Engineer: The target is an Aliarcobacter histidine kinase, possibly just one domain of it: MNKKVSTILGSFHENQYSQVILNLLTNAKDVLVLRNIDNPSIKIVLDTKKDRSIVYISDNGGGIEEDKKDLIFEPYFTTKQKGSGIGLYMSKMIIEKHFKGKIEVENTKVGATFIVYS

The starting binder is a nanobody, numbered sequentially along its chain: QVQLQESGGGLVQAGGSLRLSCAKSGRPLPVLMFGWFRQAPGKEREFVAAIIPSIDATNYADSVKGRFTILRDKGMNTAYLQMNSLEPEDTAVYYCAAAFNIDGGGNMEQFWGQGTQVTVSS

A model of the two together, with the target as the first chain:
Amino acid sequence: MNKKVSTILGSFHENQYSQVILNLLTNAKDVLVLRNIDNPSIKIVLDTKKDRSIVYISDNGGGIEEDKKDLIFEPYFTTKQKGSGIGLYMSKMIIEKHFKGKIEVENTKVGATFIVYS
Amino acid sequence: QVQLQESGGGLVQAGGSLRLSCAKSGRPLPVLMFGWFRQAPGKEREFVAAIIPSIDATNYADSVKGRFTILRDKGMNTAYLQMNSLEPEDTAVYYCAAAFNIDGGGNMEQFWGQGTQVTVSS
């Protein structure tokens, strides 16, 4: 965890925010492994704008199909699948319901960027 | 091994109330999230409600907002679904689900209960 992120978390519930970051990093790692990406990378960028923290988590894993972008945050519990959607849905609940922030995703040229406003 | 057991289902007249329970047993891992889902005959399973017990963050399907409340016990091993103002369209098998972080590294697994029948008569 970057020092600036740790400072921001020190003013609020660190365990819950860290769980969100871990879920998003795990999601990025899983995509990179599943798709066997050459030179896999995950980039974390931290920002603070008008007393709001912003975290960007970007991967080079090929992005998210446009028709699935709204679905990745859906609350899917399945009996037969370990779904990355559980972590993403939990992250959405934590950010939006607990921190009163926002979590979004956008595609870049090489992958996906998750954006956490808290 | 984690096991989830639902209870509290049954037959109730429209406008009535029921409280479902979902008790977790087995491994002493903390539940990160409980969820309630339901499946009516001939329909796909749909989301009803979820809670993150450690912070009491909740979310509901639009169809049940204001009528259903998801709750948890102090020990965070039981979730409840208080269902008020029941309608015939609420008739379904209700399933509890729970998510756990089983290795501390962000890998989560989910477990399902066996379901409990709720039938709402006119």

How does it sit?

Analyst: It covers a largely helical surface. Its CDR2 lies against target M93, I94, K97 and H98, while M33 in CDR1 and M108 in CDR3 meet at target M90. Framework residues F37, F47 and W112 rest along the target stretch from P75 to T79. All structures and binding effects here are computed estimates, not measurements.

Engineer: Each variant is compared with the template, the best design so far. What do I51E and T58E in CDR2 do together?

Analyst: Predicted affinity decreases. Position 51 has no stable target contact before or after, and 58 only grazes target M93 and K97. Binder S54 and N59 lose their hydrogen bonds to target Q16 and K97, so the effect may be indirect.

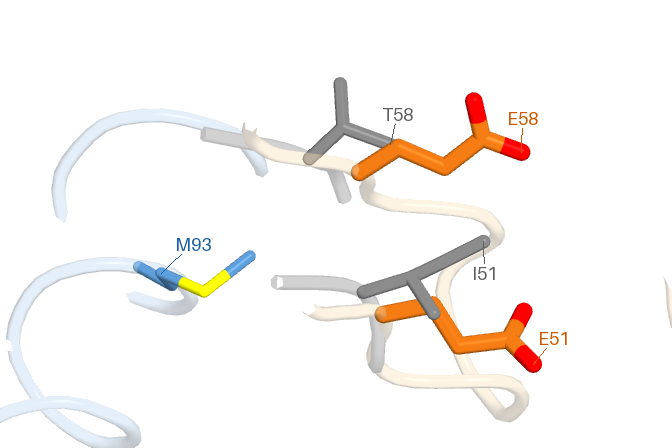
T58E and I51E near target M93, with old side chains gray, new ones orange and target residues blue. Each close-up shows one of several predicted models, with close polar atoms joined by dashes; the text counts only contacts that most of the models share.

Engineer: What about M33Y in CDR1, with A99M and N107D in CDR3?

Analyst: They are predicted to be severely damaging. M33 lies against target F77, Y89 and M90 in the template, while the other two are marginal. The variant cannot be placed reliably on the target, so its contacts offer no explanation.

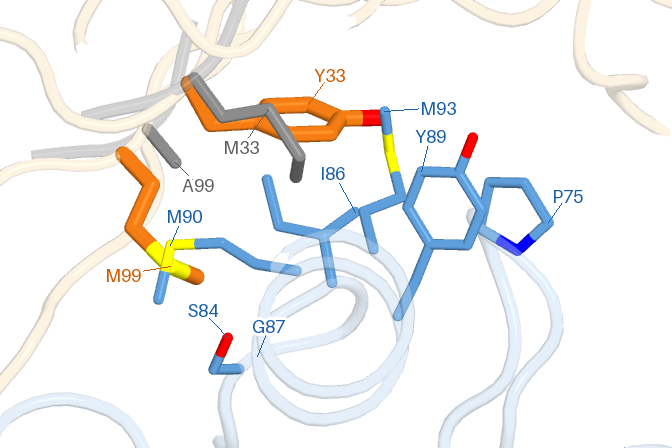
M33Y and A99M, with target residues including I86, Y89 and M90.

Engineer: And M108Q alone?

Analyst: This mutation is predicted to impair binding. Methionine nestles against target I86, G87 and M90, whereas glutamine offers only a hydrogen bond to the G87 backbone. Binder M33 also loses target M90. A polar amide probably cannot replace the hydrophobic packing here.

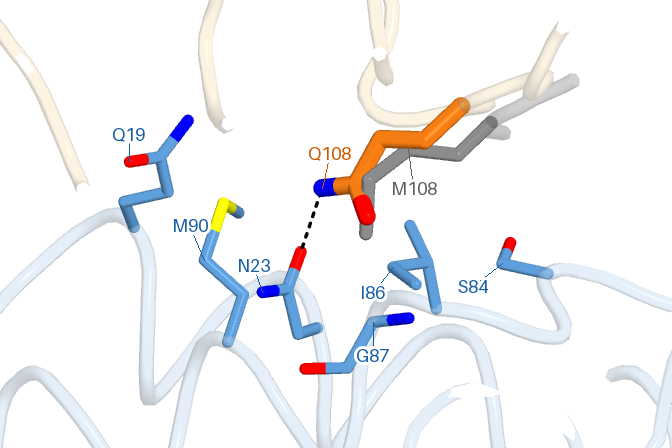
M108Q, with target residues including I86, G87 and M90.

Engineer: How does A50D in CDR2 fare with A99R and G106Y in CDR3?

Analyst: Predicted affinity is much lower. D50 keeps alanine's contact with target M93 and adds a hydrogen bond to Y89, while R99 and Y106 turn faint contacts with target I86 and L22 into firmer ones. However, binder N59 loses target K97. Burying charges beside hydrophobic residues may cost more than the new contacts return, though no single mutation can be blamed.

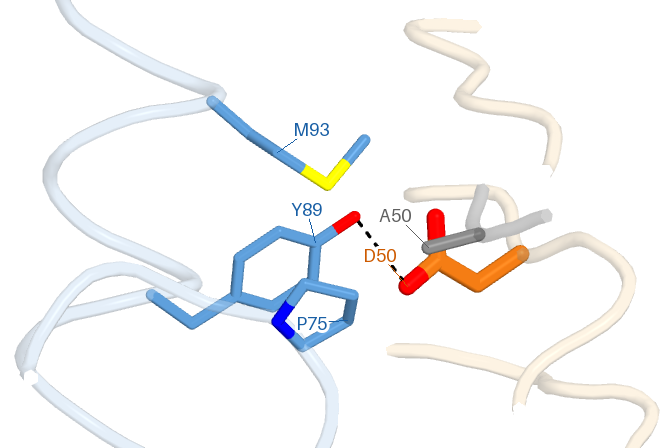
A50D beside target P75, Y89 and M93.

Engineer: What happens with L32D in CDR1?

Analyst: Predicted affinity increases, and this becomes the template. Aspartate touches target M90 just as leucine does, and elsewhere the hydrogen bonds to target Q16 and K97 disappear. The contacts do not explain the gain.

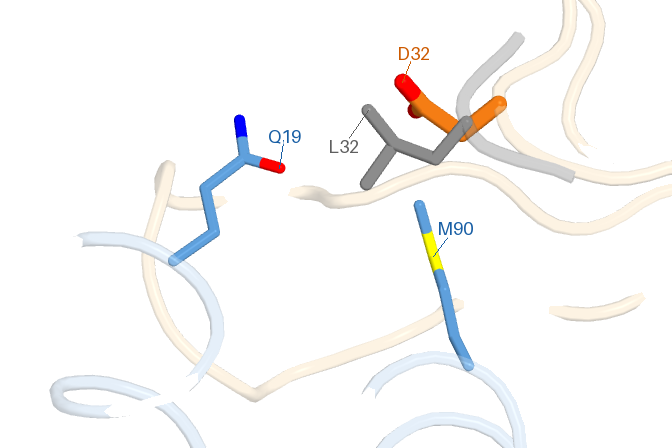
L32D beside target Q19 and M90.

Engineer: What about A57L in CDR2 with M108F?

Analyst: The pair is predicted to stabilize the complex and is carried forward. Alanine only skims target M93 and K97, but leucine settles against both and reaches I94 and H98. F108 keeps methionine's contacts with target I86 and M90 and adds N23 and G87. Larger hydrophobic side chains plausibly fill both sites better, though this variant cannot divide the credit.

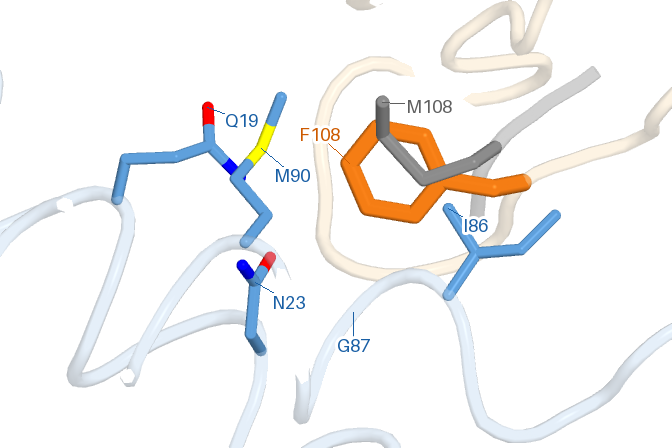
M108F, with target residues including N23, I86, G87 and M90.

Engineer: And N107H alone?

Analyst: It is predicted to be tolerated, with essentially no change, so the template stays. Asparagine brushes target T26, K29 and D30, whereas histidine rests against T26 and D30 and hydrogen-bonds to D30. Water may compete with that bond, leaving little net gain.

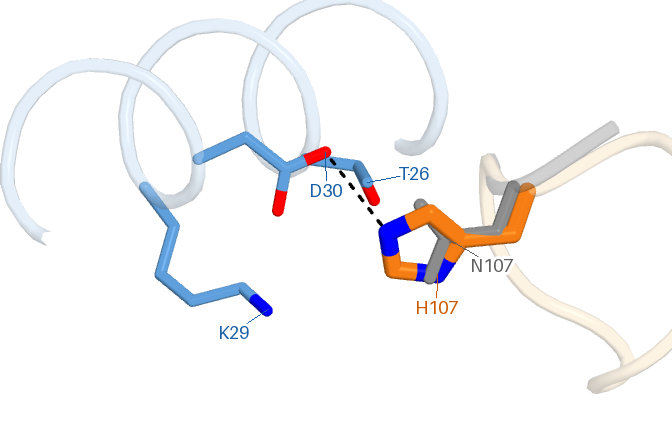
N107H beside target T26, K29 and D30.

Engineer: What if N107H comes with M33F and with A97L in CDR3?

Analyst: That combination is predicted to be advantageous, and all three enter the template. F33 retains target Y89 and M90 and adds I86. L97 reaches target T79, where alanine has no lasting contact, and H107 again bonds to target D30. Framework F37 and R45 gain target T79 and Y76, respectively. Since N107H alone is neutral, the added hydrophobic bulk at 33, 97 or both is the likelier cause.

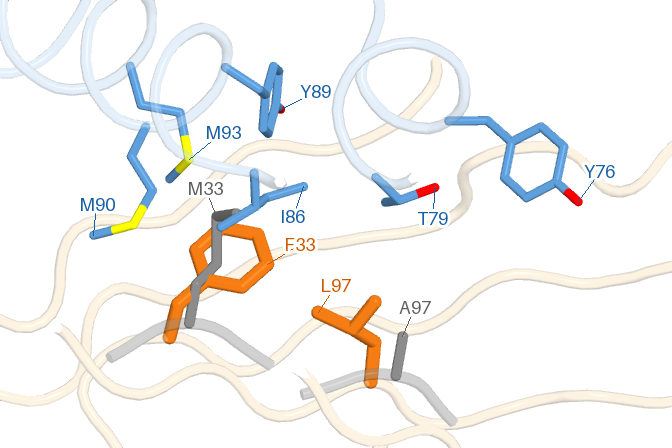
M33F and A97L, with target residues including T79, I86, Y89 and M90.

Engineer: How do L57I, L97V and H107S compare?

Analyst: Predicted affinity is lower. I57 loses target I94, V97 no longer reaches target T79, and S107 gives up the bond to target D30. Binder F108 also loses a backbone hydrogen bond with target G83. Shorter or differently branched side chains seem to fit less closely, but their effects cannot be separated.

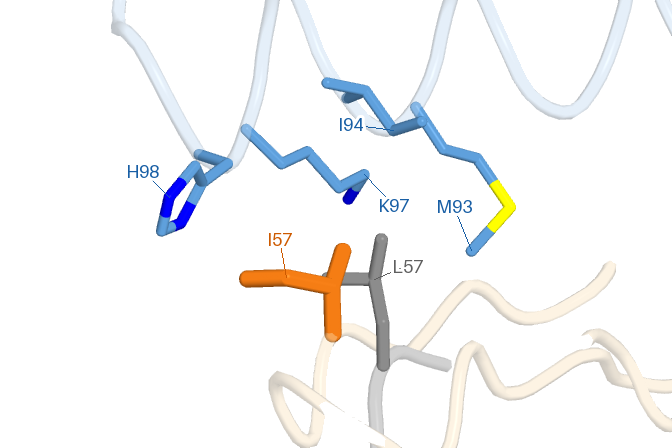
L57I beside target M93, I94, K97 and H98.

Engineer: What about D32Q with F108Q?

Analyst: Together they are predicted to destabilize the complex. Position 32 has only slight contact with target M90 either way. Q108 merely grazes target I86, G87 and M90, which phenylalanine covers, and the backbone bond with G83 goes. Given the earlier M108Q result, position 108 is the stronger suspect.

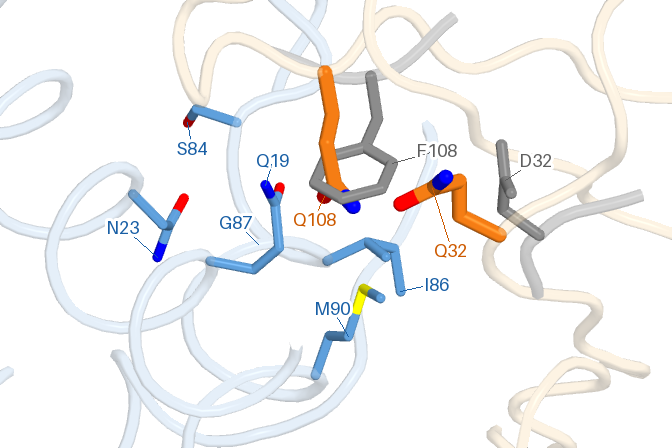
F108Q and D32Q, with target residues including Q19, I86, G87 and M90.

Engineer: And T58V?

Analyst: Predicted affinity is about the same, and the template is kept. Both side chains only skim target M93 and K97, so the hydroxyl seems to matter little. A salt bridge appears between framework E44 and target K80, without evident benefit.

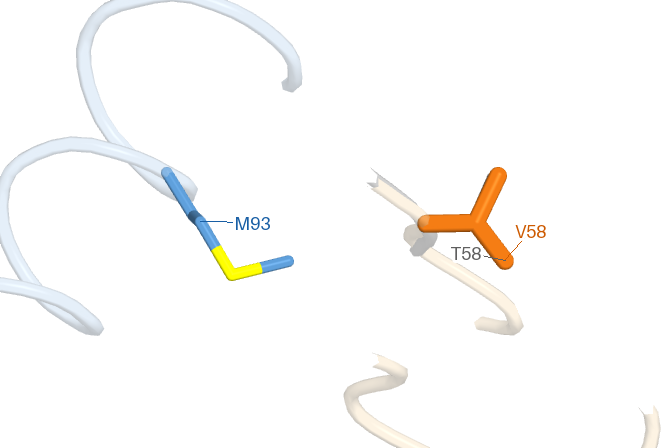
T58V near target M93.

Engineer: What does L57K do with N101L in CDR3?

Analyst: Predicted affinity decreases sharply. K57 keeps target K97 but loses M93, I94 and H98, and brings its positive charge close to target K100. L101 sits more firmly against target Q19 than asparagine does. Lost hydrophobic packing and repulsion at 57 are the likely causes, though that mutation is not isolated.

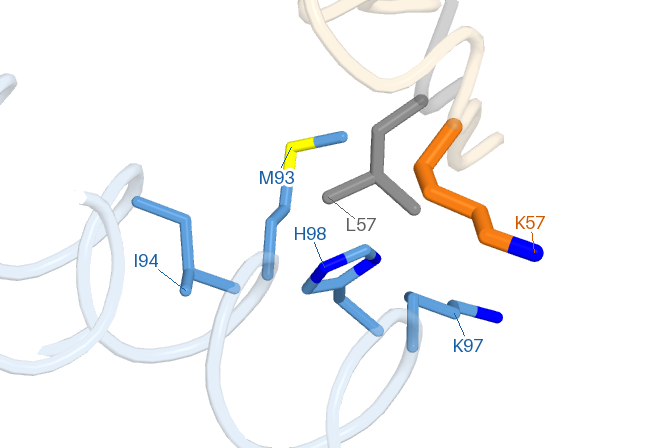
L57K beside target M93, I94, K97 and H98.

Engineer: How about N59K in CDR2 with G105E in CDR3?

Analyst: This variant is predicted to impair binding. K59 keeps target M93 but forfeits asparagine's hydrogen bond to target Y89 and sits near the positive K97. Neighboring binder A50 and I52 lose contacts too. E105 gains a backbone hydrogen bond to target T26, which glycine lacks, but that apparently does not compensate.

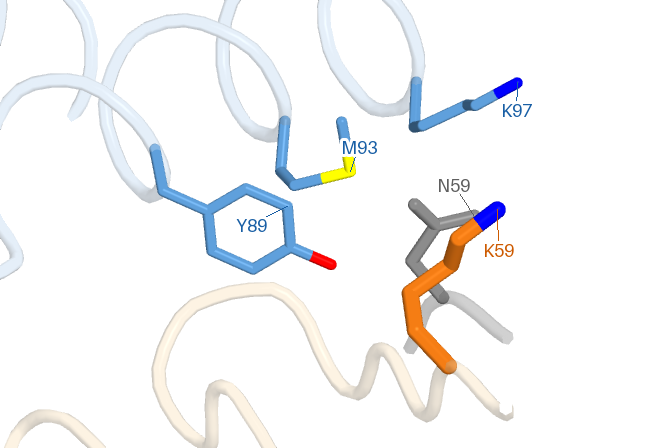
N59K beside target Y89, M93 and K97.

Engineer: And G105T with Q110L, both in CDR3?

Analyst: They are predicted to be tolerated, with no real gain, so neither is kept. T105 also makes the backbone bond to target T26. Q110 hydrogen-bonds to the backbone of target T79 and I86, whereas leucine lies against those residues instead. The trade may be roughly even.

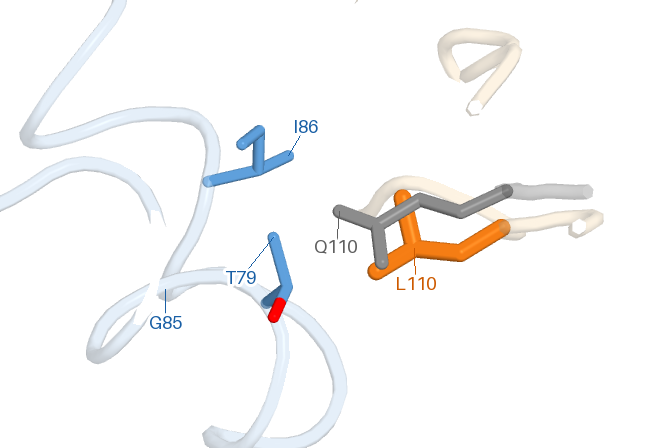
Q110L beside target T79, G85 and I86.

Engineer: What happens with L57A alone?

Analyst: The mutation is predicted to be damaging. Alanine loses target I94 and H98 and hardly reaches M93 and K97, and binder N59 loses M93 too. This reversal isolates position 57 and shows that leucine contributes to the predicted affinity, probably by covering that hydrophobic patch.

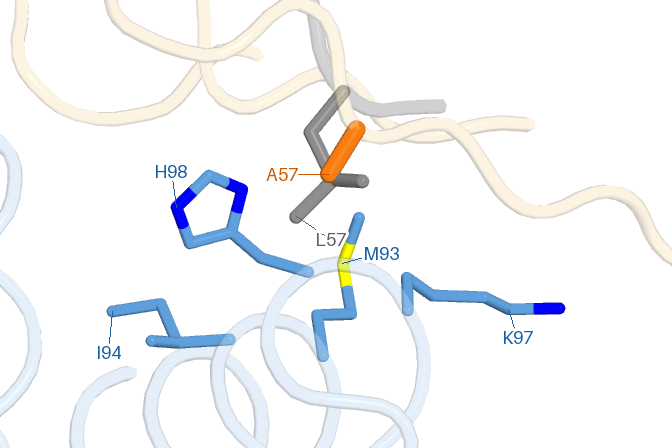
L57A beside target M93, I94, K97 and H98.

Engineer: What about N101I with G105N?

Analyst: Predicted affinity is essentially unchanged, and the template stays. I101 makes closer contact with target Q19 than asparagine does, N105 stays as marginal as glycine near target L22, and binder L57 loses target I94. These two CDR3 positions appear peripheral.

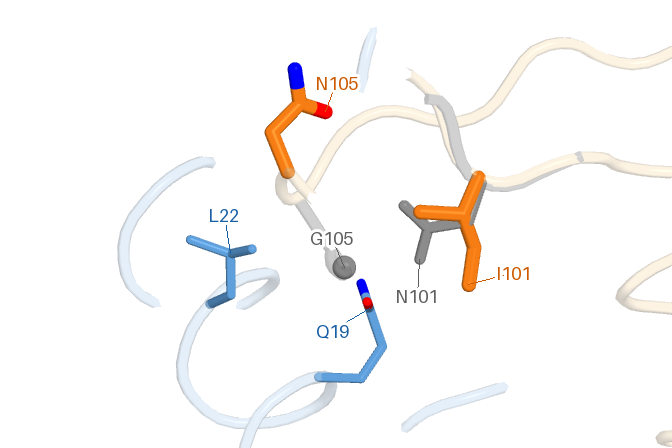
G105N and N101I near target Q19 and L22, with the old binder laid onto the new pose.

Engineer: Which design is best overall?

Analyst: The one carrying L32D, M33F, A57L, A97L, N107H and M108F. Its predicted affinity is far higher than the starting design's, and its interface is modelled with confidence.

Its sequence is: QVQLQESGGGLVQAGGSLRLSCAKSGRPLPVDFFGWFRQAPGKEREFVAAIIPSIDLTNYADSVKGRFTILRDKGMNTAYLQMNSLEPEDTAVYYCLAAFNIDGGGHFEQFWGQGTQVTVSS

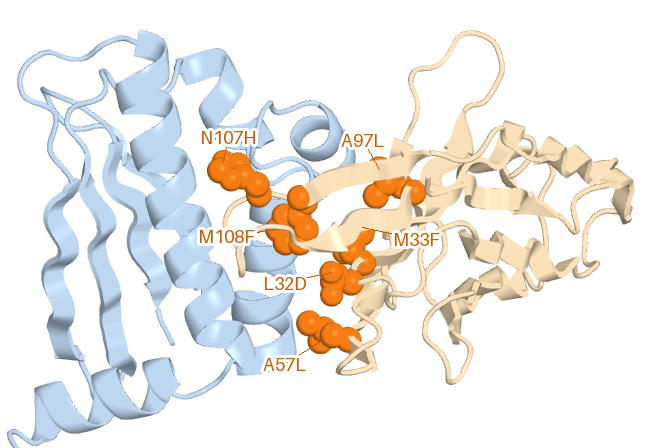
The final complex, with the target pale blue, the binder pale orange and side chains that differ from the start as orange spheres.

Engineer: What does this target want from a binder?

Analyst: The predictions favor hydrophobic coverage of two neighboring patches. Target I86, Y89 and M90 suit aromatic rings, supplied by binder F33 and F108. Target M93, I94, K97 and H98 suit leucine at binder 57, which has the clearest individual support among these core positions. Binder L97 and the framework aromatics cover the stretch from target P75 to T79.

Around that core, the predictions favor a neutral hydrogen-bonding residue at binder 59, facing target Y89, and aspartate over leucine at 32, for unclear reasons. Binder positions 58, 101, 105, 107 and 110 each accept at least one alternative.

They argue against glutamine at 108 and alanine at 57 and, on evidence from combined mutations, against lysine at 57 or 59 near the target's own lysines. Extra contacts or hydrogen bonds do not by themselves mean higher predicted affinity.